Biochemist: The surface this nanobody covers on ThiS, a thiamine biosynthesis protein from Pseudomonadota, is a largely hydrophobic patch of strands and loops running into the C-terminal tail.

The target is: MPRIAFTTHLEALGPVDPTPYAARTVDELLKAVAADYPRITAYVLDDQRRVRKHIAIFVDDVMQPRETALATLLDDDSEVYVMQALSGG

The starting nanobody is: EVQLVESGGGLVQPGGSLRLSCAASGFISDFLLMSWVRQAPGKGLEWIGTILNNGKALYNPSLKSLVTISRDNSKNTLYLQMNSLRAEDTATYYCAAGESGSDFYFDGGYEYWGQGTTVTVSS

Structural biologist: With each chain numbered sequentially, CDR2 and nearby framework cover target F58, D61 to M63 and Y81, while CDR3 follows target M83 to G88. All structures and outcomes here are computed, so experiments might disagree.

Biochemist: With that as the baseline, does Y105I/F106Y make the binder stickier?

Structural biologist: No, it's predicted to be about equally sticky. Binder residue 105 leaves the tail for target M63, while 106 moves from target A85 to S87. The trades may cancel, and the baseline stays.

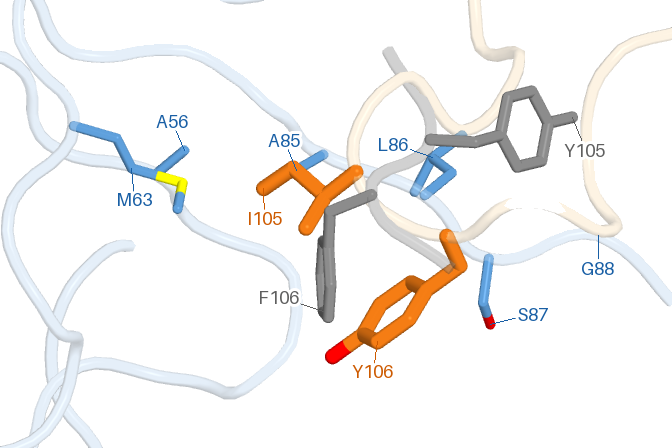
Y105I/F106Y near target M63, A85 and S87, with old side chains gray, new ones orange and target residues blue. The close-ups each come from a single predicted structure, whose polar contacts are dashed; the discussion ignores those that don't recur across predictions.

Biochemist: Does A57L/G109L damage binding?

Structural biologist: It does; predicted binding suffers badly. Binder A57 and G109 only graze target D61 and G88, respectively. Leucines may crowd those spots, but the design has no reliable pose to inspect.

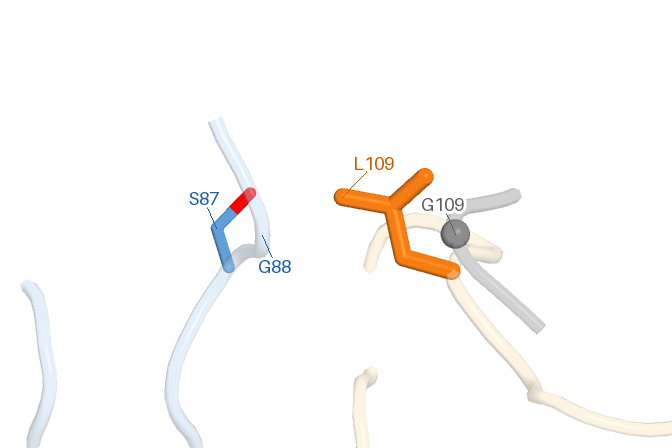
G109L beside target S87 and G88.

Biochemist: How does Y59I/G101M/S102M look?

Structural biologist: Very poor; modelled binding deteriorates sharply, with no settled pose. In the baseline, Y59 hydrogen-bonds backbone to backbone with target D61 and M63, while G101 and S102 skim the surface. Long methionines may not fit, or isoleucine may disturb that pairing.

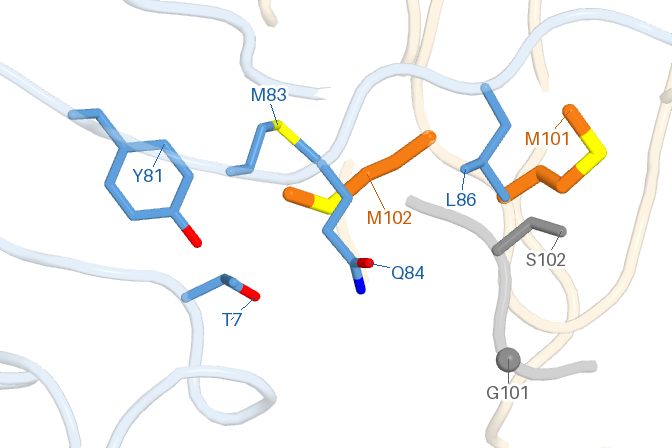
G101M/S102M laid onto the earlier pose, near target M83, Q84 and L86.

Biochemist: True or false: K56A/A57L binds less well than the baseline.

Structural biologist: True, far less well in the prediction, and its placement is uncertain. Alanine cannot keep binder K56's salt bridge to target D61 and offers little to pack against target Y81. A57L could also contribute.

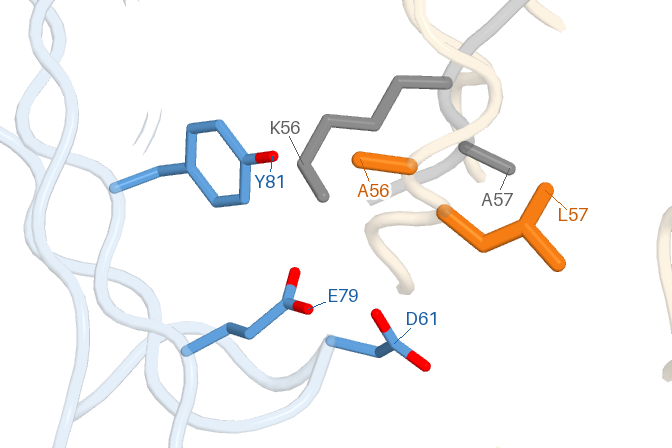
K56A/A57L with target D61, E79 and Y81.

Biochemist: Does D103I/Y105F make it stickier?

Structural biologist: Yes, predicted stickier, and it becomes the baseline. The pose shifts: binder 103 trades hydrogen bonds to target H9 and Q84 for a backbone bond to target L86, previously made by binder F104. Binder F105 moves from the tail onto target M83 and A85, and binder F31 reaches target H9. Less polar side chains plausibly suit this greasy patch, though neither mutation is isolated.

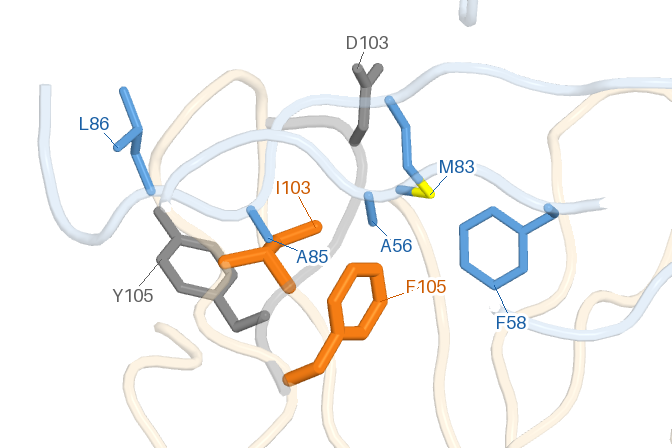
D103I/Y105F near target M83, A85 and L86, with the old binder laid onto the new pose.

Biochemist: Assess whether Y59V/G101A damages binding.

Structural biologist: It does; computed binding suffers severely, leaving no dependable pose. Another beta-branched residue at binder 59 may upset the pairing with target D61 and M63, or CDR3 may need glycine's flexibility beside target Q84.

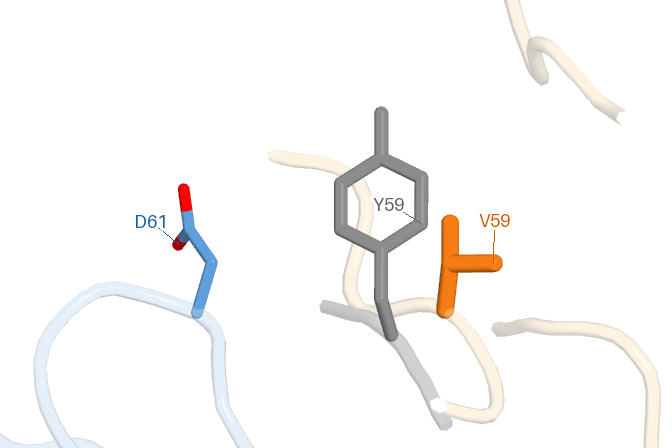
Y59V beside target D61.

Biochemist: How does A57T/S102T/F106Y look?

Structural biologist: Promising: computed binding improves, and all three carry forward. Binder T102, with its added methyl, rests against target Q84 and L86. Residue 106 moves from target M63 to L86 through G88, while T57 still only brushes target D61. Binder G101 gains a backbone bond to target Q84, and binder F31 loses its contact. Closer tail packing may explain the gain.

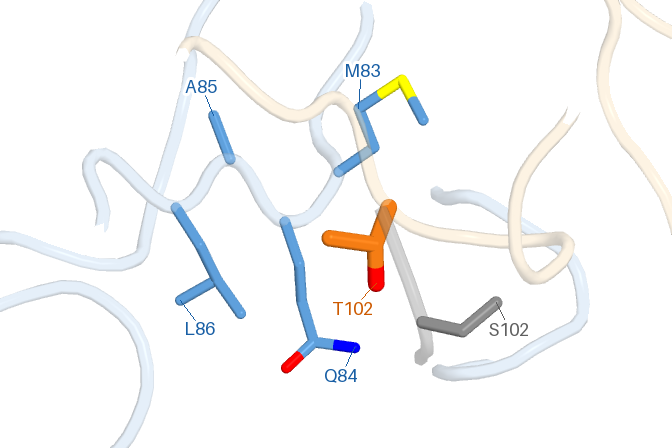
S102T near target Q84 and L86, with the old binder laid onto the new pose.

Biochemist: True or false: T102Y/F105V/G109I no longer binds as well as the baseline.

Structural biologist: True, it's predicted to bind far less well. Binder F105 lies against target M63, A85 and S87 and bonds to the L86 backbone; valine keeps only M63. Binder S100 and G101 lose their bonds to target H9 and Q84. Y102's new hydrogen bond to target Q84 and I109's contact with target G88 apparently cannot compensate.

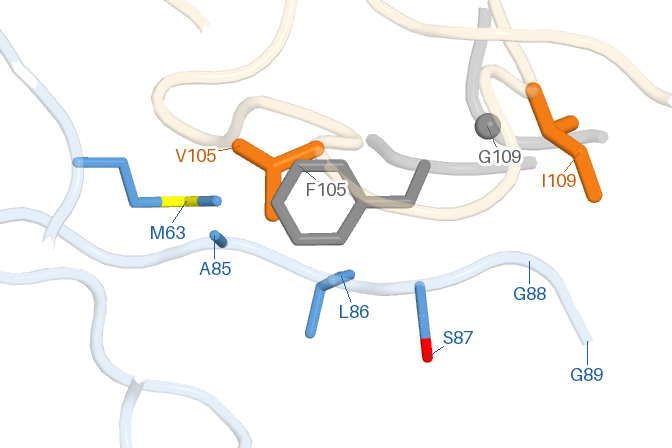
F105V/G109I with target M63 and A85 through G89.

Biochemist: Is L52M/L58I/F104M any stickier?

Structural biologist: No, much less sticky in the model, with no trustworthy pose. In the baseline, L52 touches target Y81, L58 sits against target F58, D61 and Y81, and F104 covers target L86. All the replacements are hydrophobic, so shape probably matters too.

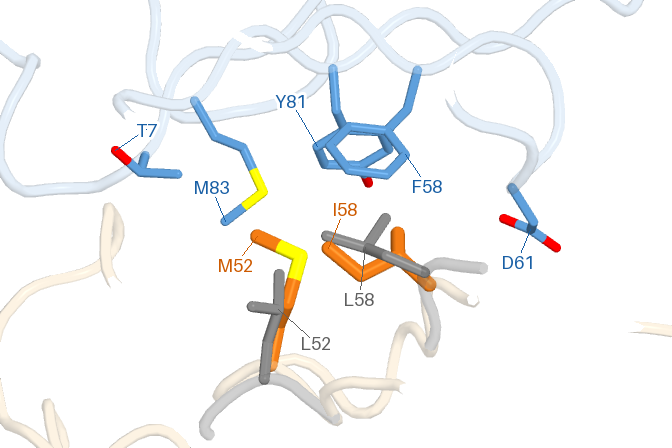
L52M/L58I near target F58, Y81 and M83.

Biochemist: Does T57K/L58T/Y106F harm binding?

Structural biologist: It does; predicted binding falls steeply, and the pose is unresolved. Threonine at binder 58 brings a polar group toward target F58 and Y81, which may be costly. But the design also adds a lysine near target D61 and removes a hydroxyl beside the tail, so the cause is unclear.

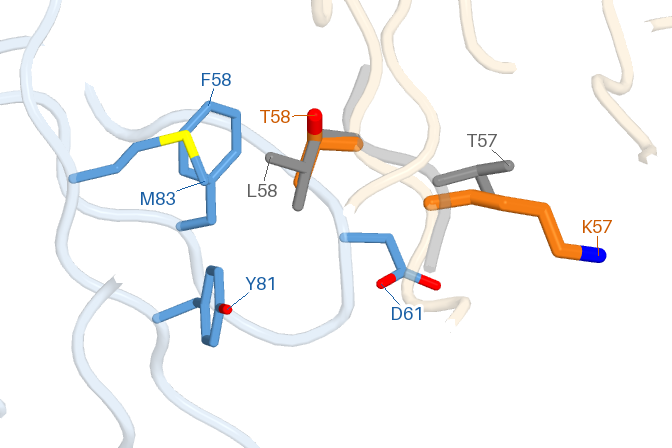
T57K/L58T with target F58, D61 and Y81.

Biochemist: How does T102Y/I103V/Y106L look?

Structural biologist: Very poor; expected binding deteriorates greatly. Binder I103 now packs against target F58 and M83 and pairs with the Q84 and L86 backbone, whereas valine hardly reaches L86. Y102 turns to target H9, L106 loses most tail contact, and binder 100, 101 and 105 lose backbone bonds. CDR3 seems to peel away.

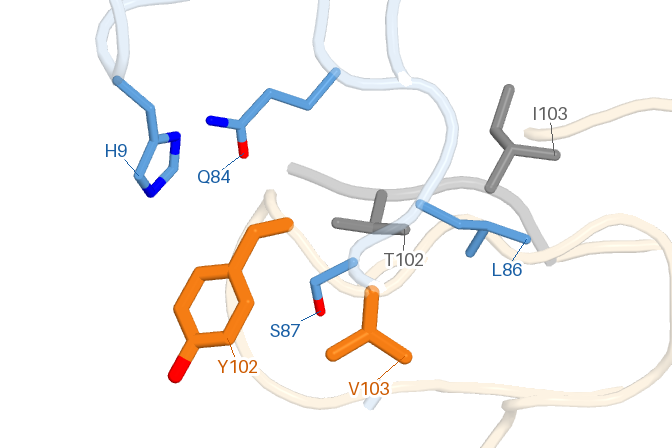
T102Y/I103V near target H9, Q84 and L86, with the old binder laid onto the new pose.

Biochemist: True or false: K56L/L58M/F105E binds less well.

Structural biologist: True, by a wide predicted margin, and no convincing pose emerges. Leucine cannot form the salt bridge to target D61, methionine reshapes the side chain facing target F58, and glutamate puts a charge near target M63 and A85. Any of these could hurt.

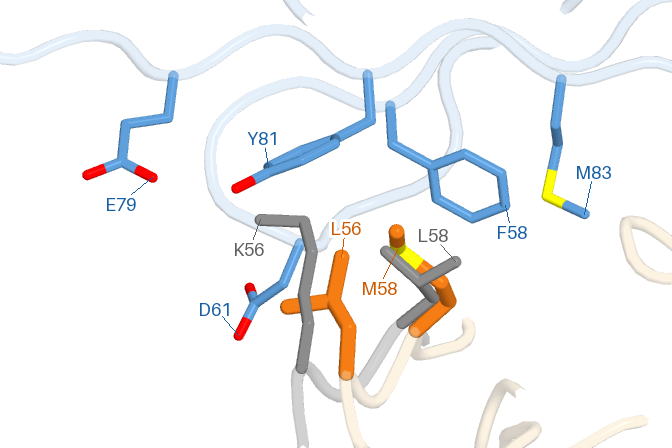
K56L/L58M with target F58, D61 and Y81.

Biochemist: Does K56L/T102Y/Y106S make it stickier?

Structural biologist: No, it's computed to be less sticky. Binder L56 retains target Y81 but loses the salt bridge, and S106 merely skims the tail. Y102 still meets target Q84 and L86, so the other two mutations look the likelier causes.

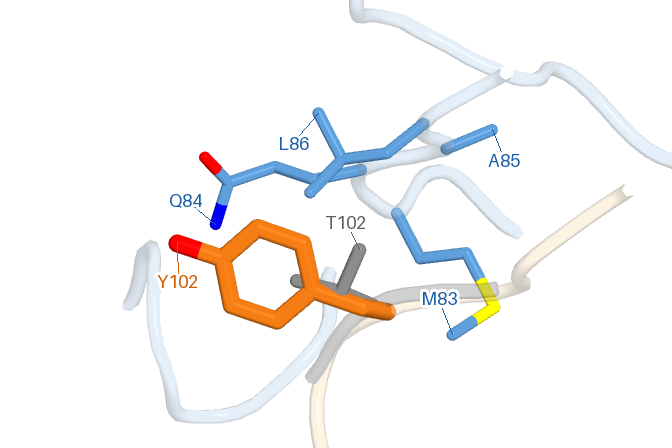
T102Y beside target Q84 and L86.

Biochemist: Assess whether S29L damages binding.

Structural biologist: It doesn't; predicted binding improves, making this the baseline. Neither residue at this CDR1 position touches the target consistently. Elsewhere, binder L52 gains target M83 and T102 gains target A85, while G101 loses its bond to target Q84. The effect may be indirect; the contacts don't clearly explain it.

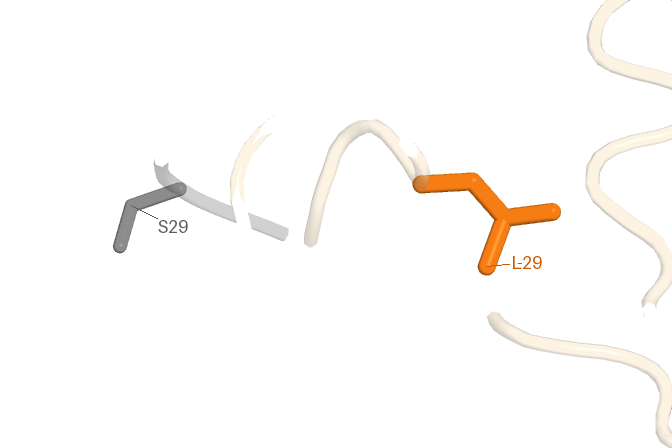
S29L, with the old binder laid onto the new pose and no target residue close enough to draw.

Biochemist: How does I103L/F104L look?

Structural biologist: Very poor; modelled binding drops sharply. Binder L103 keeps the backbone bonds and target M83 and A85 but loses target F58, while L104 still touches target L86. Isoleucine's branching or phenylalanine's ring may matter, though so small a contact change hardly explains the drop.

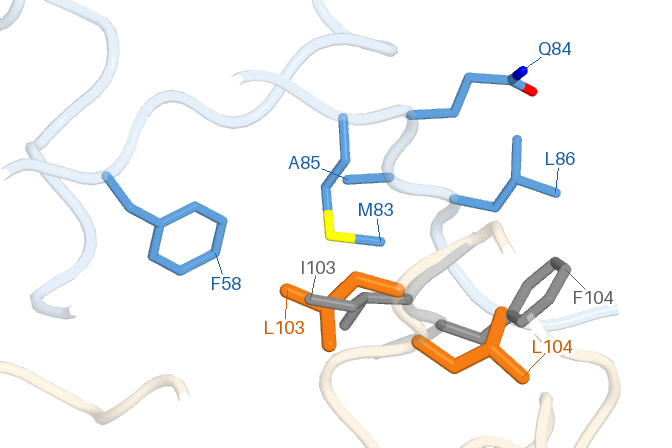
I103L/F104L with target F58, M83 and L86.

Biochemist: True or false: N54S weakens binding.

Structural biologist: False; it's predicted to bind about as well. This CDR2 position makes no lasting target contact with either side chain, and the baseline keeps N54.

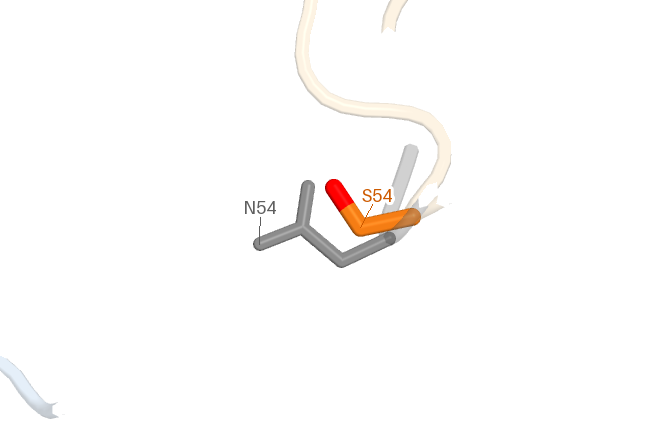
N54S, with no target residue close enough to draw.

Biochemist: Does L33Y make it stickier?

Structural biologist: No, far less sticky by prediction. In CDR1, tyrosine presses on target M83, which leucine only grazes. Binder F105 gains target A56 and F58, but binder L52, L58 and I103 lose target M83, Y81 and F58, respectively. The larger ring probably displaces its neighbors.

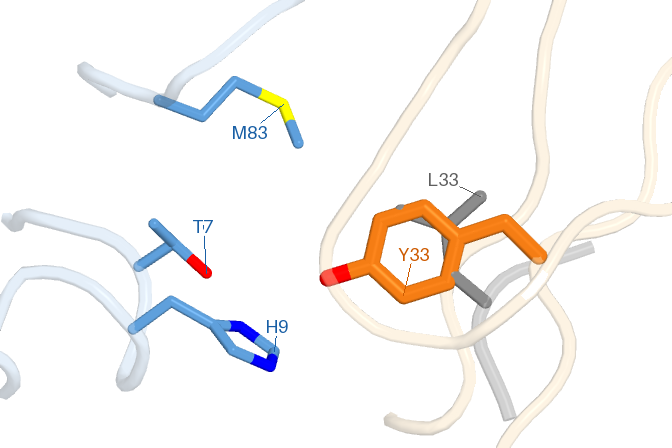
L33Y near target T7, H9 and M83.

Biochemist: Does L52I/S100Y damage binding?

Structural biologist: It does; computed binding suffers. Binder I52 keeps target Y81 and M83, but Y100 exchanges a backbone hydrogen bond to target H9 for packing, and T102 loses target A85. The lost bond may be responsible, though the mutations aren't separated.

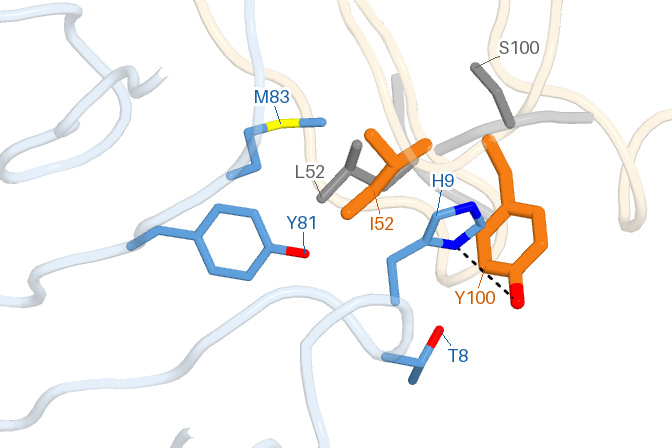
L52I/S100Y with target H9, Y81 and M83.

Biochemist: Which design comes out best overall?

Structural biologist: S29L/A57T/S102T/D103I/Y105F/F106Y. It's predicted to bind far better than the start, with moderate confidence in the interface.

Its sequence is: EVQLVESGGGLVQPGGSLRLSCAASGFILDFLLMSWVRQAPGKGLEWIGTILNNGKTLYNPSLKSLVTISRDNSKNTLYLQMNSLRAEDTATYYCAAGESGTIFFYDGGYEYWGQGTTVTVSS

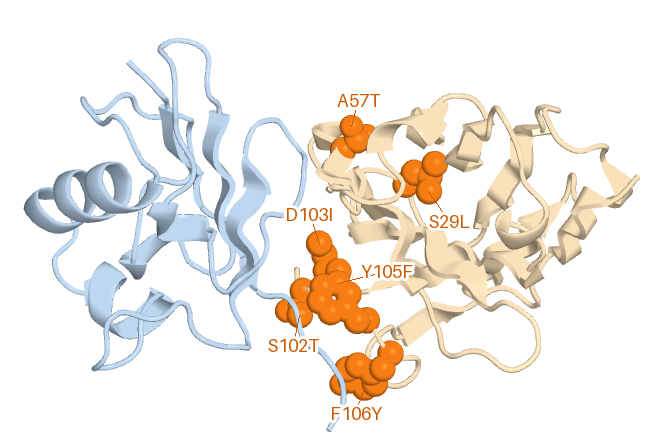
The final complex, with the target pale blue, the binder pale orange and side chains that differ from the start as orange spheres.

Biochemist: So what does this target want from a binder?

Structural biologist: The predictions favor a CDR3 that pairs with the backbone of target Q84 and L86 and covers the surrounding hydrophobic surface: threonine at 102, isoleucine at 103 and aromatics at 104 to 106, with small S100 and G101 leading in. In CDR2, they favor K56 for the salt bridge to target D61, leucines at 52 and 58 against target Y81, and Y59's backbone pairing. Framework W47, P61 and K64 cover target F58, V62 and M63, though none is varied. Away from the interface, leucine at binder 29 helps.

They disfavor tyrosine at binder 33. Designs with larger residues at 57, 101, 102 or 109, or polar ones at 58 or charged ones at 105, also fare worse, although those mutations always come with others. Even conservative hydrophobic swaps around target F58 and M83 call for caution.